Designing a minibinder for pyridoxal phosphate homeostasis protein

How can a small protein cover a surface where oily side chains lie among charged ones? Burying hydrocarbon is favorable, but taking water away from a charge is costly unless a partner replaces it. This largely helical site on pyridoxal phosphate homeostasis protein, from Alphaproteobacteria, poses that problem. All structures and binding effects here are computed predictions, not measurements.

Target sequence: MILSKENANVNTLMISEISNNINYIRKAINRSAAESELDPAAVTLIAVSKGQPIEKIEAALIAGQRVFAENRIQEAESKWLNYRTCYDNIELHLICPLQTNKVSKAVKIFDVIQTIDRPKLAWKIAKETEKQNRRLTCYIQVNTGEENHKAGVTPSSADAFIARCRDGFGLNIAGLMCIPPVNDNSILHFAMLREIAKRNNIANLSMGMSNDFEKAVKMGATHVRIGTAIFNKSK

Starting binder: GDDDRAARERRWFRRFMRFLMERIAKLYKTDPDLAREFLPYMLQYAARHARRRRRDDDDDDDDDDRDDDDF

Predicted structure:
Amino acid sequence: MILSKENANVNTLMISEISNNINYIRKAINRSAAESELDPAAVTLIAVSKGQPIEKIEAALIAGQRVFAENRIQEAESKWLNYRTCYDNIELHLICPLQTNKVSKAVKIFDVIQTIDRPKLAWKIAKETEKQNRRLTCYIQVNTGEENHKAGVTPSSADAFIARCRDGFGLNIAGLMCIPPVNDNSILHFAMLREIAKRNNIANLSMGMSNDFEKAVKMGATHVRIGTAIFNKSK
Amino acid sequence: GDDDRAARERRWFRRFMRFLMERIAKLYKTDPDLAREFLPYMLQYAARHARRRRRDDDDDDDDDDRDDDDF
Repeated sequence: MILSKENANVNTLMISEISNNINYIRKAINRSAAESELDPAAVTLIAVSKGQPIEKIEAALIAGQRVFAENRIQEAESKWLNYRTCYDNIELHLICPLQTNKVSKAVKIFDVIQTIDRPKLAWKIAKETEKQNRRLTCYIQVNTGEENHKAGVTPSSADAFIARCRDGFGLNIAGLMCIPPVNDNSILHFAMLREIAKRNNIANLSMGMSNDFEKAVKMGATHVRIGTAIFNKSK
Repeated sequence: GDDDRAARERRWFRRFMRFLMERIAKLYKTDPDLAREFLPYMLQYAARHARRRRRDDDDDDDDDDRDDDDF
């Protein structure tokens, strides 16, 4: 009896903390969407689980979270292999730059790749999805700040690259993604991403993180990426 | 057909600025504090792009360049 209660308290506490963090963020998303007359149900919360221990990932799964993002392919493979057999509807997003020699494994493990930004990568992904008979969802990353060392296509070249990926390589380009400059107000960058998506009839916008997701939602984000506020927030 | 990179960037810039003007007008109705926060960044961006356009323009700018905004 005592051992059972101690085990329940430990598991229940971690589940309760992560569940409360998720609910807090969801309420902020819903409020932000409603204030801009947008549908709150159209916004997906992506739990960024990179670097998180398996216990915290499981607590999020128990709390009902199903959409996650990972930064490293090898880490994601070891963490998610068993959970896909235990939980229905897990959706994994790759959100880091992808090297072409890792494309085969990325296509095997992930449901969505958000970081497509060059023809060689896009071509390799197209070939691997065909080879593996996988239906892979792809987002193109746009370097909205035009920072020399950041991944992504420039805003002015995005239309041509989208067309090449979609019409030339046959990829399922369902979204765009951006990571605005750290020291800039992100609202302009969210507006840039939305305009490019609208002009190209692309429905999904992956934009907004812990410090700016409310602005991103008001600007039309369909996916927000939240890590430490879910997994590492203490009371 | 526009094969000139500079002309492509000018066309993109004009479309983007039109989109921003429409978005700010809508935002003033629903979140005027956010709209007021947004406007200075839009103006700063437009000014920076206008300086790039003057340097990169192929042939249409004379020595009497203007600091025009598209909004």

The 71-residue starting binder, which has no reliable pose on the target, is the first running best. Mutations always refer to binder residues.

What does E37->R do, reversing a charge in the second helix that has no established partner?

Prediction: The variant is predicted to bind worse. Its placement stays uncertain, so contacts offer no explanation.

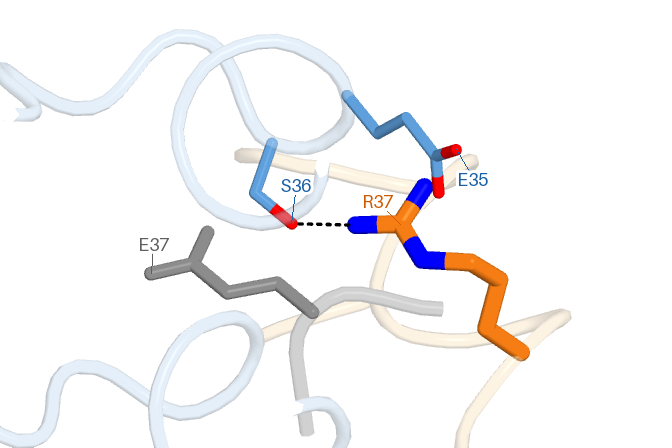
E37->R near target E35 and S36, with the old binder overlaid on the new pose; old side chains are gray, new ones orange and target residues blue. Only one of the repeated predictions is pictured each time, with dashes for its possible hydrogen bonds; the text counts only contacts that most of the models share.

What about F19->L/R23->A/Y45->W, at positions in the first two helices with no defined contacts?

Prediction: This combination is predicted to bind worse and finds no settled pose. No single mutation can be blamed.

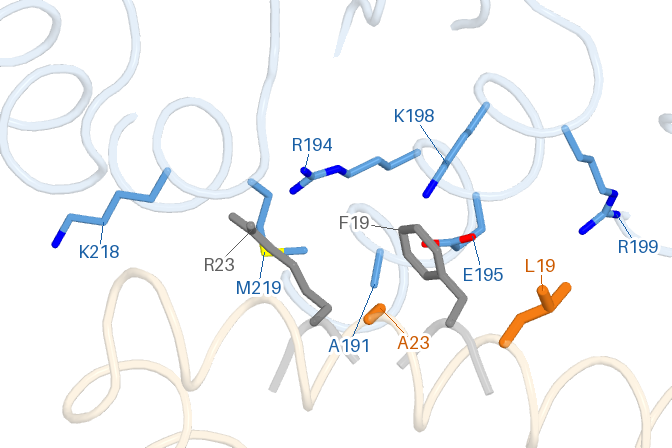
F19->L/R23->A near target A191, R194, E195 and M219.

How does E9->R fare, swapping an acid with no known partner for a base in the first helix?

Prediction: Binding is predicted to be worse, with no dependable structure to say why.

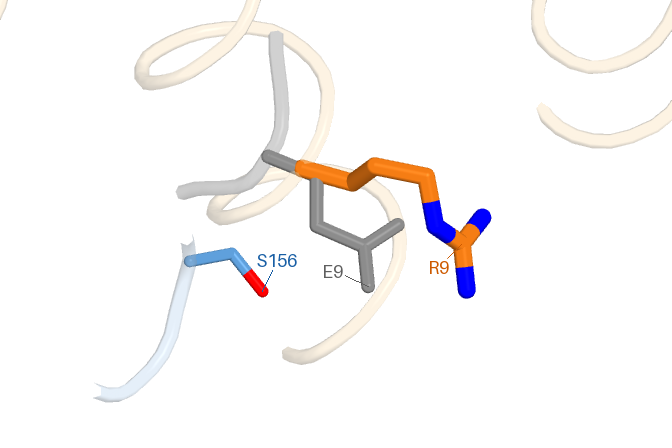
E9->R beside target S156.

What if E37, still without defined contacts, becomes small and neutral through E37->S?

Prediction: Like arginine, serine here is predicted to bind worse, and the pose remains unresolved.

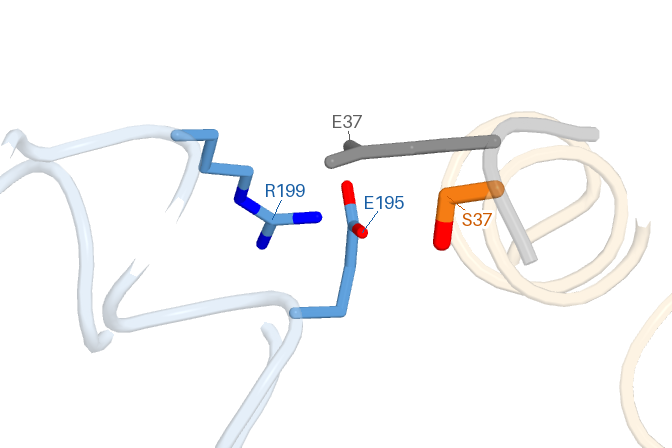
E37->S near target E195 and R199, with the old binder overlaid on the new pose.

What follows from R15->E, a charge reversal at a first-helix position with no assigned partner?

Prediction: Worse binding is predicted, again without a trustworthy placement.

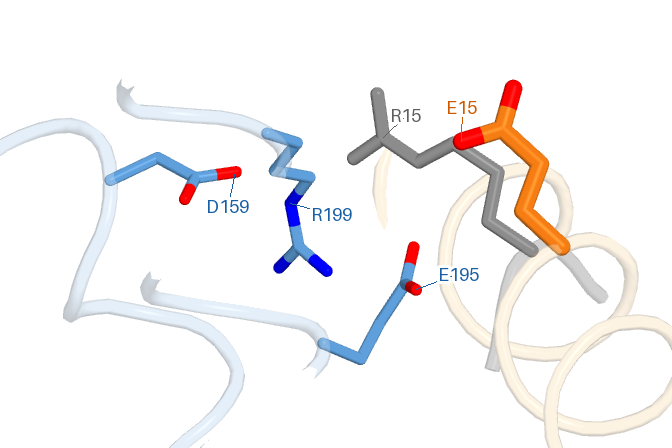
R15->E near target D159, E195 and R199.

And R23->K/L34->Y/Y45->E, replacing residues whose contacts are likewise undefined?

Prediction: The variant is predicted to bind worse and yields no clear interface. The starting binder remains the running best.

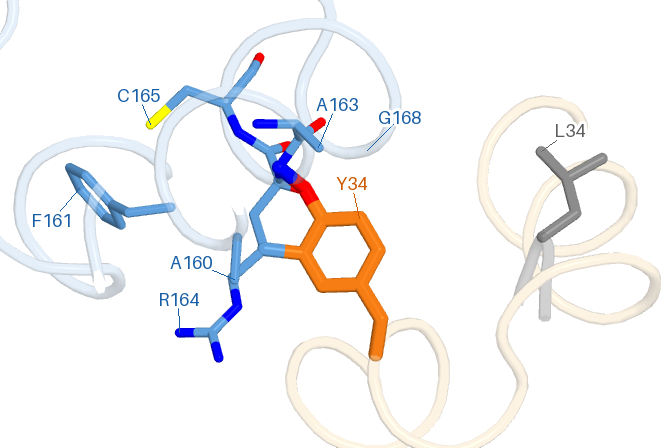
L34->Y near target F161, R164 and C165, with the old binder overlaid on the new pose.

What does W12->F do, shrinking a first-helix aromatic that has no established partner?

Prediction: It is predicted to bind far better and becomes the running best. A definite pose appears, with F12 against target P155, S156, M192 and I196. This mostly nonpolar patch probably accommodates a phenyl ring more easily than the larger indole.

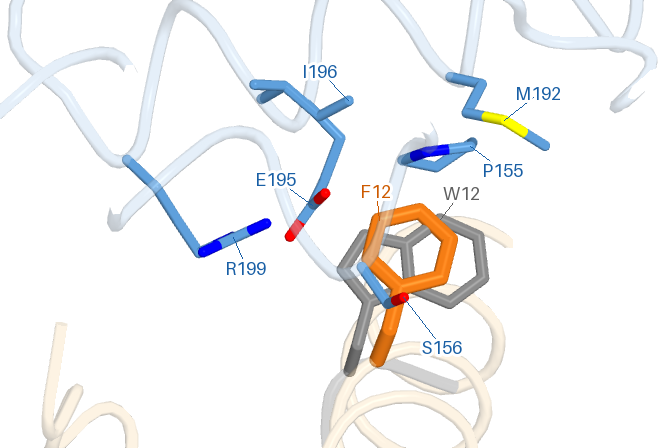
W12->F among target P155, S156, M192 and I196.

Binder E9 now lies near the like charge of target E146. What happens with E9->G?

Prediction: The variant is predicted to bind far worse, and the pose becomes uncertain again. Glycine's flexibility may destabilize the helix just before F12, outweighing any relief from repulsion.

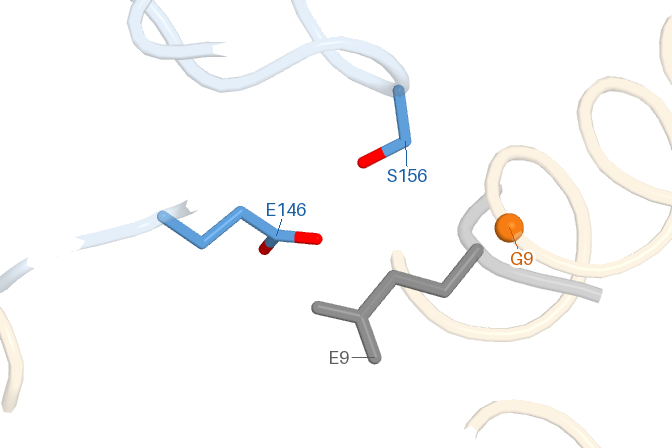
E9->G near target E146 and S156.

What about F71->L, at the binder's last residue, which makes no lasting target contact?

Prediction: Predicted binding is about the same, and the mutation is not kept. Leucine finds no steady partner either.

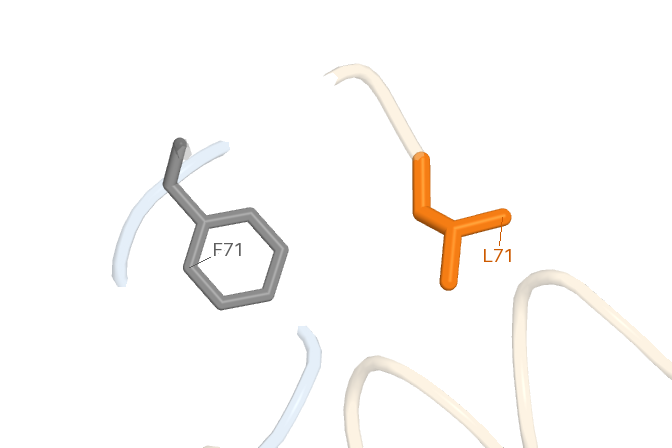
F71->L, with the old binder overlaid on the new pose.

How does R52->Y fare, at a second-helix position with no lasting target contact?

Prediction: This variant is predicted to bind better and is carried forward. Y52 also stays off the target, but binder R23 now rests against target M219. The effect may be indirect, perhaps through less repulsion within an arginine-rich stretch.

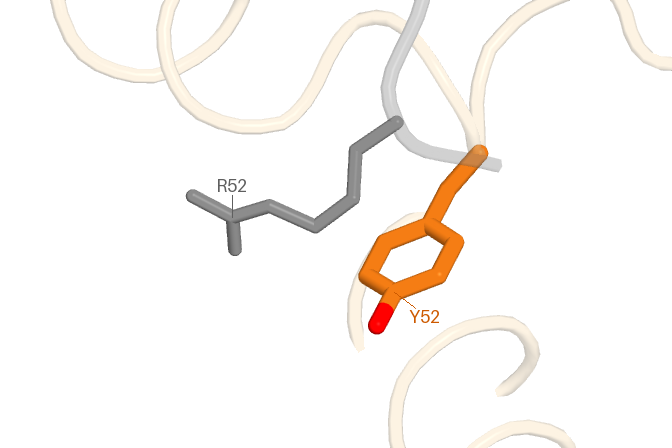
R52->Y, with the old binder overlaid on the new pose.

Binder M42, in the same helix, has no steady target partner. What does M42->V do?

Prediction: Better binding is predicted, making this the running best. V42 does not engage the target, yet binder E37 gains contact with target I187, and binder Y41 hydrogen-bonds to target N185. Binder R23, L34 and Y45 lose contact with target M219, I187 and M192, respectively. Valine may alter how the helices sit.

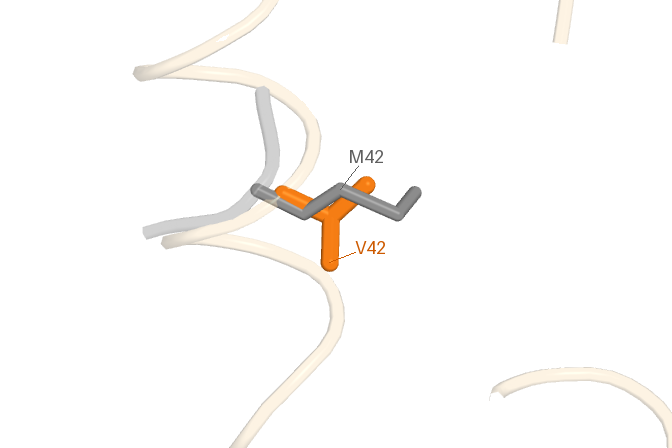
M42->V, with no target residue close enough to draw.

Binder Y45 leans on target L188. What comes of enlarging it with Y45->W?

Prediction: The variant is predicted to bind far worse. Tryptophan still meets L188, so the contacts do not explain the drop; its shape or the missing hydroxyl may matter.

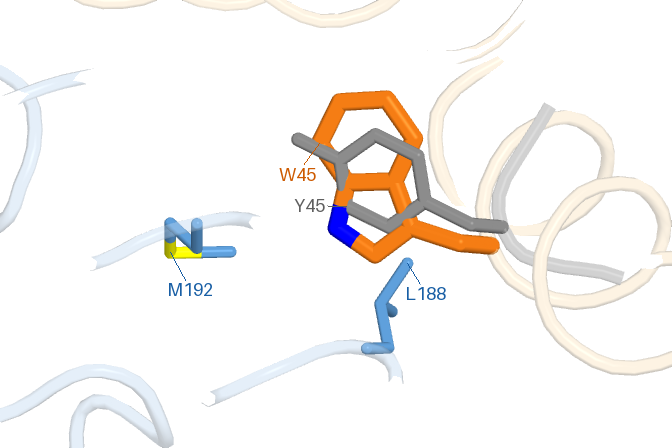
Y45->W beside target L188 and M192.

What about R15->G/R23->L/F38->L? Binder R15 forms a salt bridge with target D159 but lies against target R199. Binder R23 hydrogen-bonds to the backbone of target K218, near target R194. Binder F38 covers target I187, L188, A191 and M219.

Prediction: The variant is predicted to bind better, and all three mutations are kept. G15 only grazes target E195, L23 brushes target A191, R194 and M219, and L38 retains I187 and L188. Binder L34 gains target I187 and M219, and binder Y41 gains I187, while binder F19 loses A191. Removing repulsion between arginines may outweigh the lost polar bonds, though no mutation's contribution is isolated.

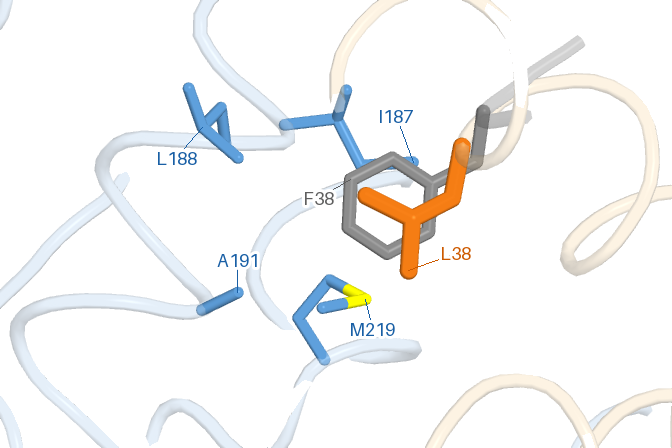
F38->L among target I187, L188, A191 and M219.

In this new background, binder Y45 still touches target L188. How does Y45->W fare here?

Prediction: It is again predicted to bind worse. The L188 contact persists, suggesting that the larger ring adds nothing useful.

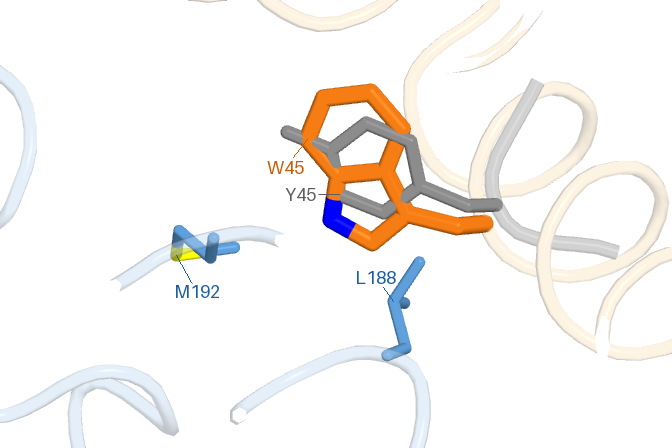
Y45->W near target L188 and M192.

What follows from D2->L/Y41->A/Y45->W? Binder D2 has no steady partner, Y41 hydrogen-bonds to target N185 and lies against it and target I187, and Y45 meets target L188.

Prediction: Binding is predicted to be worse. L2 stays unengaged, A41 only skims N185 and L188, and W45 adds target M192. Among other shifts, binder D31 trades its hydrogen bond to target S36 for a salt bridge with target K218, and binder L34 loses target M219. Losing the Y41 ring may hurt, but W45 could account for the result alone.

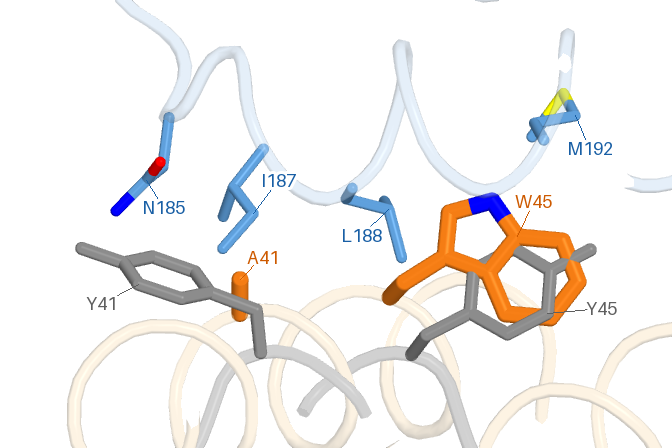
Y41->A/Y45->W near target N185, I187, L188 and M192.

And R8->A/Y41->L/D70->T? Binder R8 lightly touches target S156 and S157, Y41 engages target N185 and I187, and D70 has no lasting contact.

Prediction: The variant is predicted to bind about equally well, so the running best stands. A8 grazes S156 and T70 remains free. L41 lacks the hydrogen bond but lies against target N185, I187 and L188, while binder D31 and L34 shift as in the previous variant. Leucine's packing may substitute for tyrosine's, although the other mutations could mask a cost.

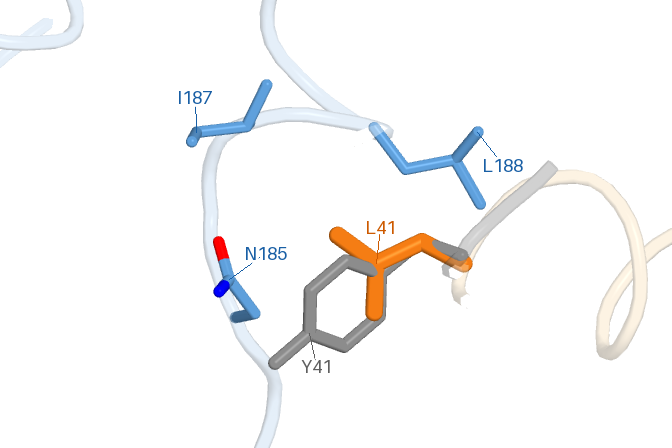
Y41->L beside target N185, I187 and L188.

What does D31->N/L38->F/F71->L do? Binder D31, in a loop, hydrogen-bonds to target S36, L38 sits on target I187 and L188, and F71 has no steady partner.

Prediction: This set is predicted to bind worse. N31 only brushes target E35 and S36, and L71 stays free. F38 regains target A191 and M219, but binder L34 loses I187 and M219, and binder E37 loses I187. The ring may displace its neighbors, or the lost hydrogen bond may be responsible.

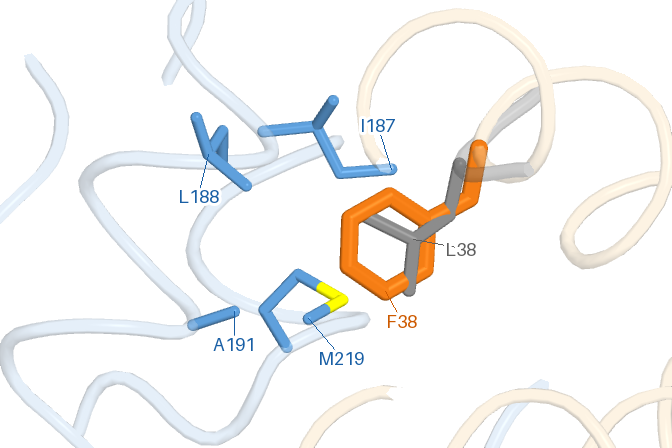
L38->F among target I187, L188, A191 and M219.

The overall best design carries W12->F/R15->G/R23->L/F38->L/M42->V/R52->Y. It has a confidently modelled interface and is predicted to bind far better than the start.

Final binder: GDDDRAARERRFFRGFMRFLMELIAKLYKTDPDLARELLPYVLQYAARHARYRRRDDDDDDDDDDRDDDDF

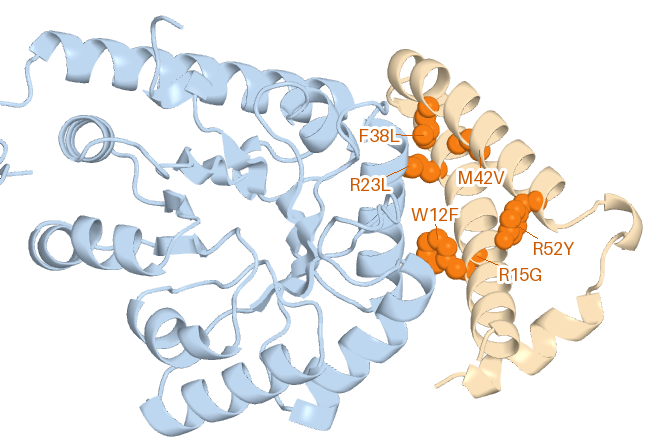
The final complex, with the target pale blue, the binder pale orange and side chains that differ from the start as orange spheres.

What, then, does this target want from a binder? The predictions favor two helices presenting a nonpolar face of well-sized side chains. The clearest preference is phenylalanine over tryptophan at binder position 12, against target P155, S156, M192 and I196. Binder F16, F19 and L20 extend that face along the target helix from L188 to E195. On the binder's second helix, L34 and L38 cover target I187 and its neighbors, Y45 meets target L188, and position 41 takes tyrosine, or possibly leucine, beside target N185. Polar links complete the modelled interface: binder D31 to target S36, and binder E37 in a salt bridge with target K215.

The predictions argue against tryptophan at binder positions 12 and 45, glycine at 9 and, less certainly, arginines facing target R194 and R199. They also favor binder V42 and Y52, so positions with no steady target contact deserve attention too.